The starting design is a 112-residue nanobody with no settled position on its target, a VapC45 PIN-like domain-containing protein from Geminocystaceae: the model cannot place it with confidence. All structures here are computed, and every effect on binding reflects a structure prediction model's judgment of the interface, not a measurement.

Target: MSKHHKFKHTYFIDRTLGKSVAKALQNLGVKVELHKNHFPSNSPDIEWLPIVSKKGWVVLTKDTNIGRNILEIKAMAYFKAKVFTLVSADLNNAKMIEIFEQTIEKIDNFATTNTAPFIAKIYKNSTIKLWKNHTKLNKNLKQK

Starting nanobody: EVQLVESGGGLVQAGGSLRLSCVASGIDLGTDILAWYRQPPGNERDWVATIFEDVTQYADSVKGRFTVSRDNAKNTLYLQMNSLEPEDTATYYCWDLEEQIWGQGTLVTVSS

Predicted structure:
């Protein structure tokens, strides 16, 4: 019998997270979409990020460089992207699964209540902190 | 009707150069995210380069050799390909990411 799972968003799992994270979230009743099912393996962030944002999908990644490239920043602002990045370079798959399992309800609530575009960081203690809010990202659309 | 039409492909010797053009009709390219892809014979389509406004990004395999640009007055996307290598042999496609449309492709063959 299915349990209550009031998840409001569909989550796009980029290539930096393993398939096992996606499976773990699916087992909790989360709607997930995998990068490999939609894009070539060498597709850059600038290709897929606008497409998934237009679909209303929330991005989950551990790529520490997302949001540092001016092209990506402009695209996130223009397409109103919602991005969560896991902070910590040395986590094995089991730890990543545990963190996402413990955090996904908070992520879903955060994505519902925070104005796009944004980049938020997920920490291994299952806390979420806004890194770049809509004001900070949108100022990049006003450059000369 | 929205269309993208590539041209400028052909046979070139290794070390040579080609400039590809992609002419759009039915849309204004100036605000769209535009990209070049290539499909080597027998392989899947690979990303080459993207342009959005004045900002560009390239696949590592073509950095320093290829330059993407656009001319909004001619509604045309360009790919300047220098220092061509045999592994650059492919059909090259332009893609309008926002409209999600492809051109028909133009074949580039680089001989050794």
């Amino acid at each position: 019998m299915s349990k209550h799972h009031k998840f409001k968003h569909t989550y796009f799992i980029d290539r930096t997270l393993g398939k096992s994270v996606a499976k773990a979230l699916q087992n909790l009743g989360v709607k997930v979409e995998l990068h490999k099912n939609h894009f070539p393996s060498n597709s850059p962030d600038i290709e897929w990020l606008p497409i998934v944002s237009k679909k209303g999908w929330v991005v989950l990644t551990k790529d520490t460089n997302i949001g540092r490239n001016i092209l990506e920043i402009k695209a996130m602002a223009y397409f109103k992207a919602k991005v969560f990045t896991l902070v910590s370079a040395d986590l094995n798959n089991a730890k990543m699964i545990e963190i996402f399992e413990q955090t996904i309800e908070k992520i879903d609530n955060f994505a519902t209540t925070n104005t796009a575009p944004f980049i938020a960081k997920i920490y291994k203690n299952s806390t979420i902190k806004l890194w770049k809010n809509h004001t900070k990202l949108n100022k990049n659309l006003k450059q000369k | 009707e929205v269309q993208l039409v590539e041209s400028g492909g052909g046979l070139v010797q290794a070390g040579g150069s080609l400039r590809l053009s992609c002419v759009a009709s039915g849309i204004d390219l100036g605000t769209d995210i535009l990209a070049w892809y290539r499909q080597p014979p027998g392989n899947e389509r690979d990303w080459v380069a993207t342009i959005f406004e004045d900002v560009t990004q390239y696949a590592d395999s073509v950095k320093g050799r290829f330059t993407v640009s656009r001319d909004n007055a001619k509604n045309t996307l360009y790919l300047q390909m220098n220092s061509l290598e045999p592994e650059d042999t492919a059909t090259y496609y332009c893609w309008d990411l926002e409209e999600q449309i492809w051109g028909q492709g133009t074949l580039v063959t680089v001989s050794s």

Numbering runs sequentially along each chain, not by an antibody scheme. Mutations are always in the nanobody, and each round builds on the best design so far, called the template.

## Round 1: position 97

Changing L to F at position 97, in CDR3, is predicted to weaken binding. Neither version docks convincingly, so there are no reliable contacts to explain the drop.

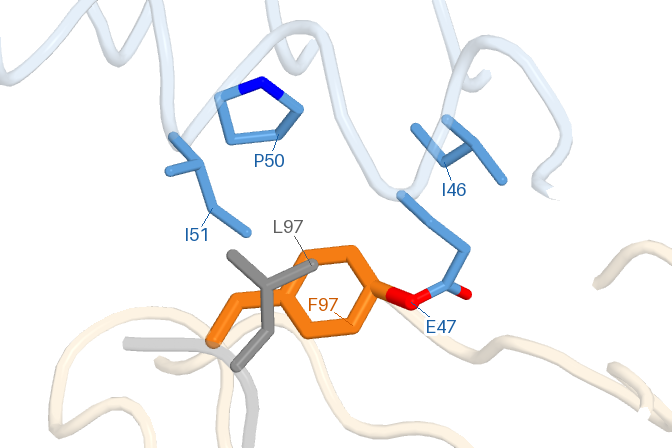
L to F at position 97 near target I46, E47, P50 and I51, with the old side chain gray, the new one orange and target residues blue. Each close-up shows one of several predicted models, with close polar atoms joined by dashes; some don't hold up in repeat predictions, and the text doesn't count them.

## Round 2: position 98

With E to W at position 98, also in CDR3, predicted binding stays about the same. A large aromatic in place of an acid leaves the placement uncertain, and the starting design remains the template.

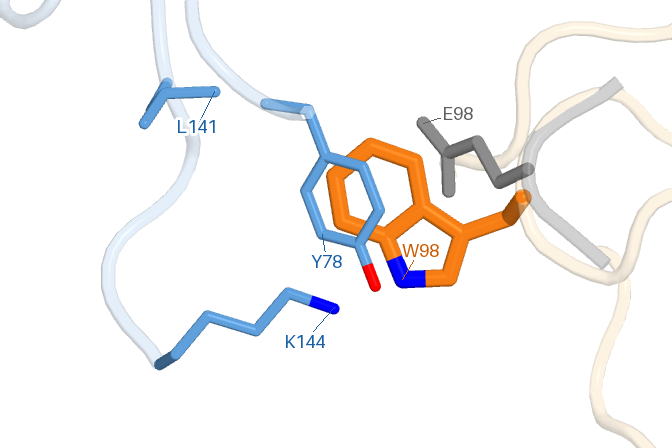
E to W at position 98 near target Y78, L141 and K144, with the old binder overlaid on the new pose.

## Round 3: position 52

F to V at position 52, in CDR2, makes the nanobody less likely to bind, by the model. V offers less hydrophobic surface than F, but with both poses unresolved, no particular contact can be blamed.

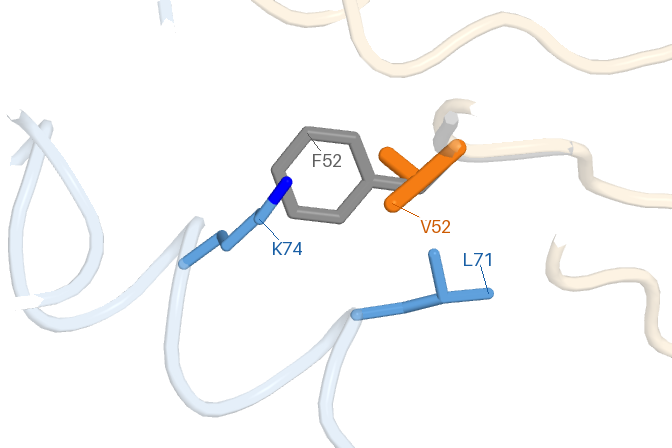
F to V at position 52 near target L71 and K74, with the old binder overlaid on the new pose.

## Round 4: position 97

L to Y at position 97 is predicted to strengthen binding, and becomes the template. A confident pose now appears, in which Y97 hydrogen-bonds to the backbone of target I46 and rests against target E47, P50, I51 and F79. Since F did not help here, the hydroxyl is probably what counts, adding a directional anchor to the ring's packing.

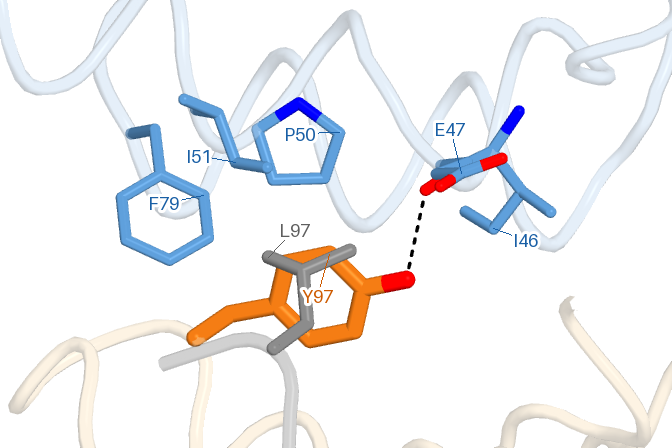
L to Y at position 97, with target I46, E47, P50, I51 and F79.

## Round 5: position 32

After D to Y at position 32, in CDR1, the nanobody is more likely to bind, by the model, so Y32 is carried forward. D32 only grazes target Y78, Y32 has no consistent partner, and the nanobody's I33 loses its contact with target A75. These contacts do not account for the gain.

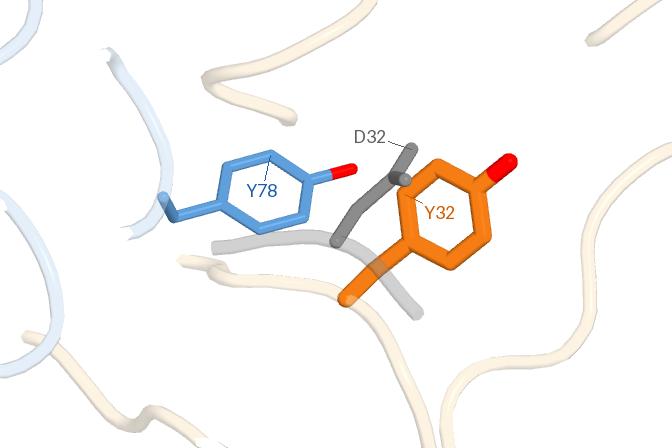
D to Y at position 32, with target Y78.

## Round 6: position 53

E to D at position 53, in CDR2, leaves predicted binding essentially unchanged. E53 forms a salt bridge with target K74, and also packs against target K142 and hydrogen-bonds to its backbone. The shorter D keeps only the salt bridge, which suggests that the K142 contacts are dispensable here. The template retains E53.

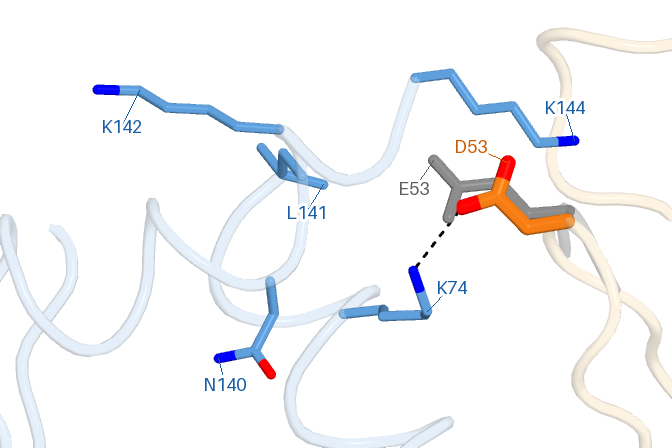
E to D at position 53, with target K74, N140, L141, K142 and K144.

## Round 7: position 55

The model expects V to F at position 55, in CDR2, to weaken binding sharply. V55 nestles against target I70, L71 and K74, whereas the F variant has no dependable pose. The ring is probably too large for a spot that a compact, branched side chain already fills.

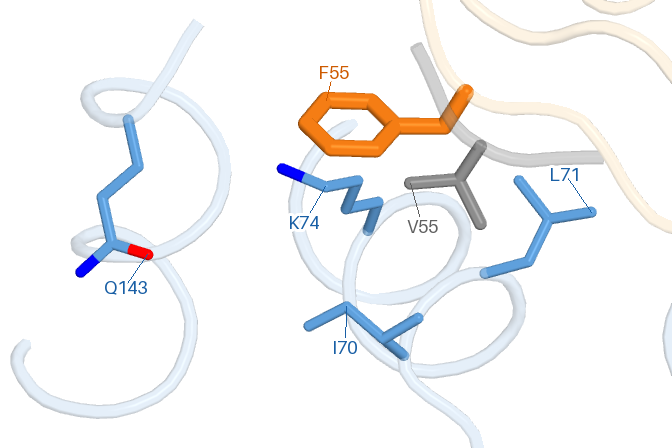
V to F at position 55, with target I70, L71, K74 and Q143.

## Round 8: position 52

F to P at position 52 makes binding far less likely, by the model. In the template, F52 lies against target L71, K74, Y78 and L141, a largely nonpolar surface if you include the lysine's carbon chain. With P, the model can no longer place the nanobody. Proline presumably covers too little of this patch, and may also distort the loop.

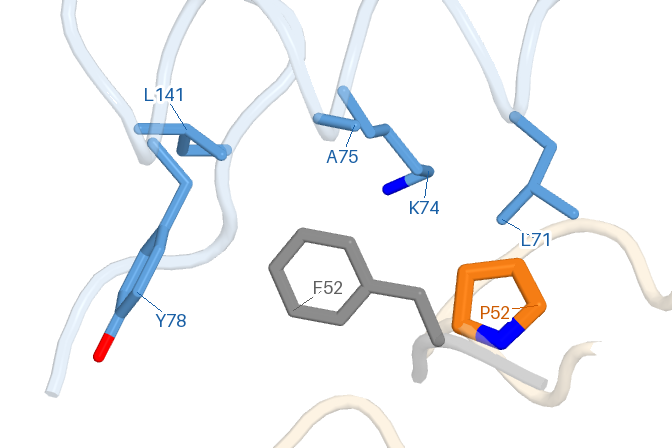
F to P at position 52, with target L71, K74, A75, Y78 and L141, and the variant overlaid on the earlier pose.

## Round 9: positions 57 and 98

Together, Q to S at position 57, in CDR2, and E to F at position 98 are predicted to weaken binding greatly. Q57 packs against target I46, while S57 merely brushes target L71. E98 has a salt bridge to target K54, and both hydrogen-bonds to and packs against target Y78. F98 instead makes a backbone hydrogen bond with K54 and leans on target Y78 and F79.

Added packing elsewhere, from nanobody I33 to target A75 and from Y97 to target E47, does not rescue the pair. The loss cannot be assigned to either mutation alone, and neither is kept.

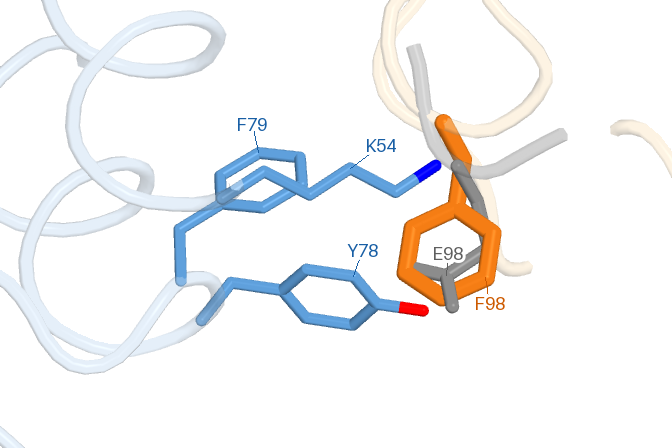
E to F at position 98, with target K54, Y78 and F79.

## Round 10: position 52

With F to S at position 52, the nanobody is much less likely to bind, by the model. The packing against target L71, K74, Y78 and L141 gives way to an uncertain pose. V, P and S are all smaller than F and all fare worse, so the simplest inference is that this patch needs a broad hydrophobic side chain.

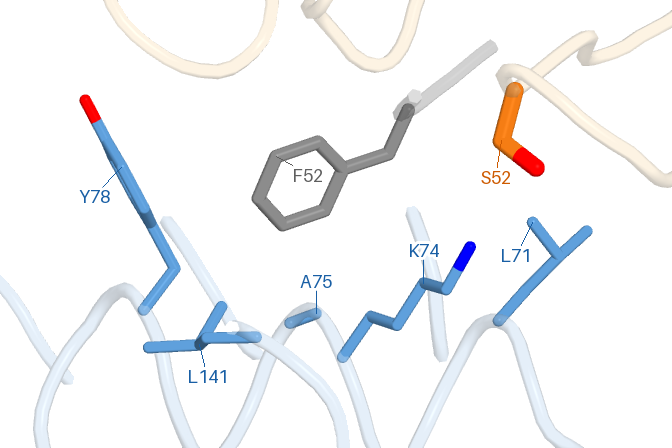
F to S at position 52, with target L71, K74, A75, Y78 and L141.

## Round 11: position 97

Y to E at position 97 is predicted to weaken binding severely. Y97 bonds to the backbone of target I46 and packs against target P50 and F79, but the E variant does not dock reliably. Glutamate has no ring for that packing, and it would probably put a negative charge close to target E47.

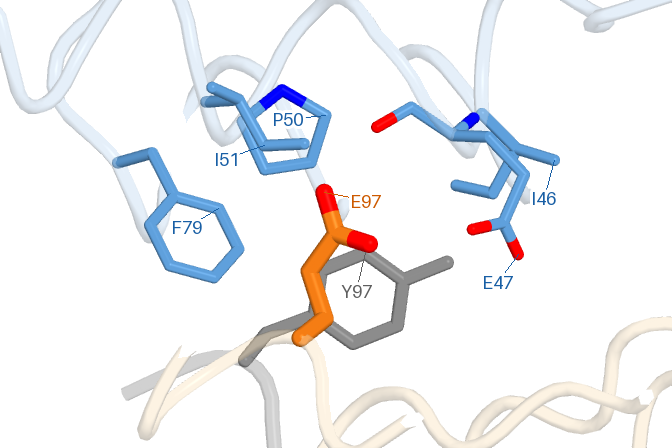
Y to E at position 97, with target I46, E47, P50, I51 and F79.

## Round 12: position 98

E to I at position 98 makes no real difference to predicted binding, so the template keeps E98. The salt bridge with target K54 and the hydrogen bond to target Y78 disappear. I98 still packs against Y78 and makes a backbone hydrogen bond with K54, so the charge appears to be replaceable.

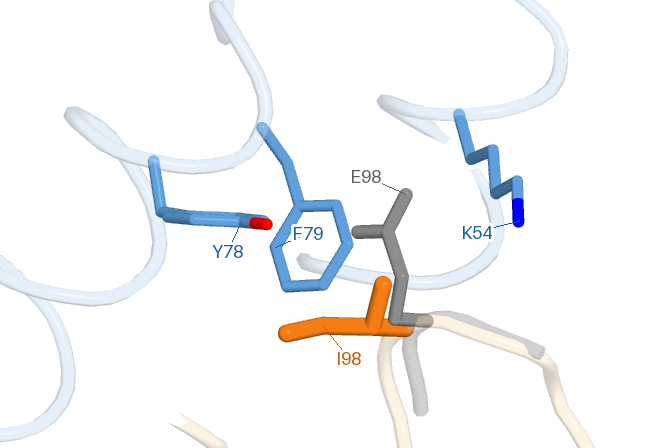
E to I at position 98, with target K54, Y78 and F79.

## Round 13: position 32

Y to S at position 32 is predicted to strengthen binding, and S32 joins the template. Neither side chain touches the target consistently. A small, neutral residue may suit the shape of CDR1 better than D or Y, but the contacts cannot confirm that.

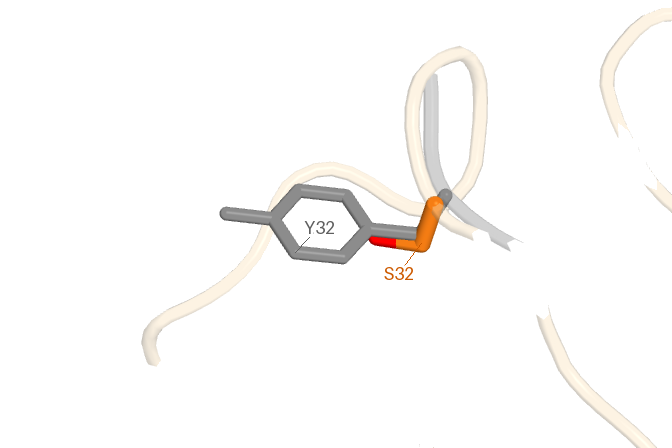
Y to S at position 32, with no target residue close enough to be drawn.

## Round 14: positions 53 and 97

Combining E to Q at position 53 with Y to L at position 97 leaves the nanobody far less likely to bind, by the model. Q53 has a hydrogen bond to target K74 in place of the salt bridge, and loses the contacts with target K142. L97 packs against target E47, P50 and I51, but gives up target F79 and the bond to the I46 backbone.

The wider interface shifts too. Nanobody I33 now meets target P50, and nanobody T50 and W95 hydrogen-bond to target E47. Meanwhile, nanobody W47, F52 and D54 lose target I46, L141 and K142, respectively. Round 4 suggests that removing Y97 contributes to the drop, though the share due to Q53 is unknown.

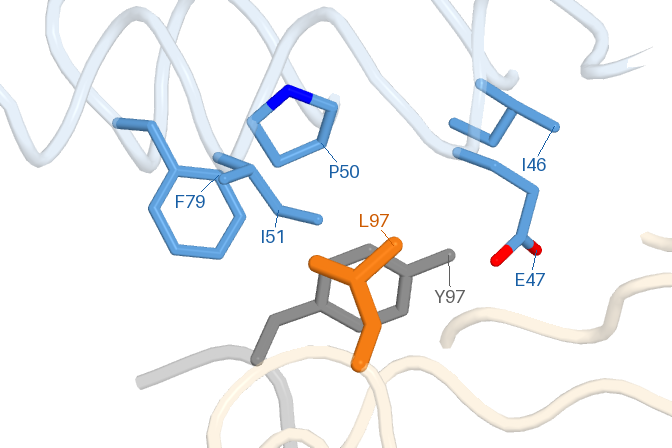
Y to L at position 97, with target I46, E47, P50, I51 and F79.

## Round 15: positions 33 and 98

I to M at position 33, in CDR1, together with E to I at position 98, is predicted to strengthen binding, and both are kept. I33 touches target A75, Y78 and F79. The longer, more flexible M33 lets go of Y78, keeps A75 and F79, and reaches target I46 and P50. I98 trades the salt bridge with target K54 for a backbone hydrogen bond and packs against Y78 and F79.

Nanobody E53 also gains packing against target K74 and L141, and nanobody Q100 against target K54. I98 alone was neutral on an earlier template, which hints at a role for M33, but only the pair is shown to improve the prediction.

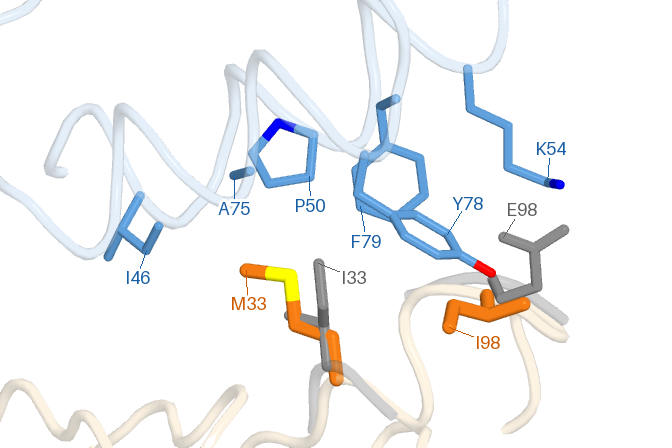
I to M at position 33 and E to I at position 98, with target I46, P50, K54, A75, Y78 and F79.

## What this target wants

The best design overall carries S32, M33, Y97 and I98. It has a confident pose and is far more likely to bind than the starting nanobody, by the model.

Final nanobody: EVQLVESGGGLVQAGGSLRLSCVASGIDLGTSMLAWYRQPPGNERDWVATIFEDVTQYADSVKGRFTVSRDNAKNTLYLQMNSLEPEDTATYYCWDYIEQIWGQGTLVTVSS

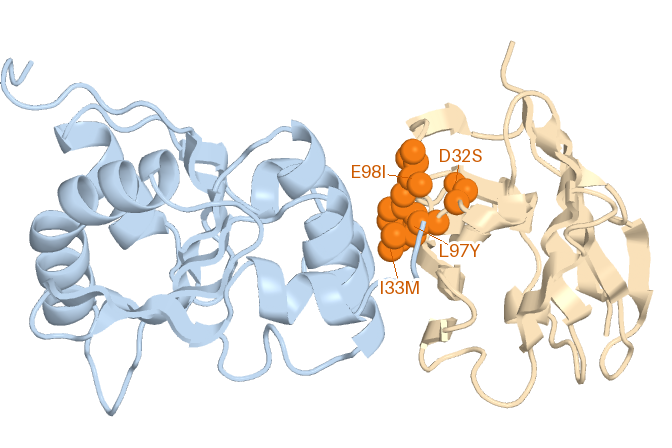
The final complex, with the target pale blue, the nanobody pale orange and side chains that differ from the start as orange spheres.

The predictions favor a binder that covers the nonpolar helical surface around target I46, P50, L71, A75, Y78 and F79. On the nanobody, they favor Y at 97 for its ring and hydrogen bond, a broad hydrophobic F at 52, and a compact V at 55. M33 and I98 work well together against this surface, while position 32 does best with a small S despite making no steady contact.

At the edge, either E or D at nanobody position 53 pairs with target K74, and nanobody D54 pairs with target K142. The framework contributes too, with Y37 hydrogen-bonding to target E47 and W47 packing against target P44 and I46, though these positions and D54 are never varied.

The predictions argue against shrinking position 52, placing a bulky ring at 55, or replacing Y97 with L, F or E. They also disfavor the pairs S57 with F98 and Q53 with L97.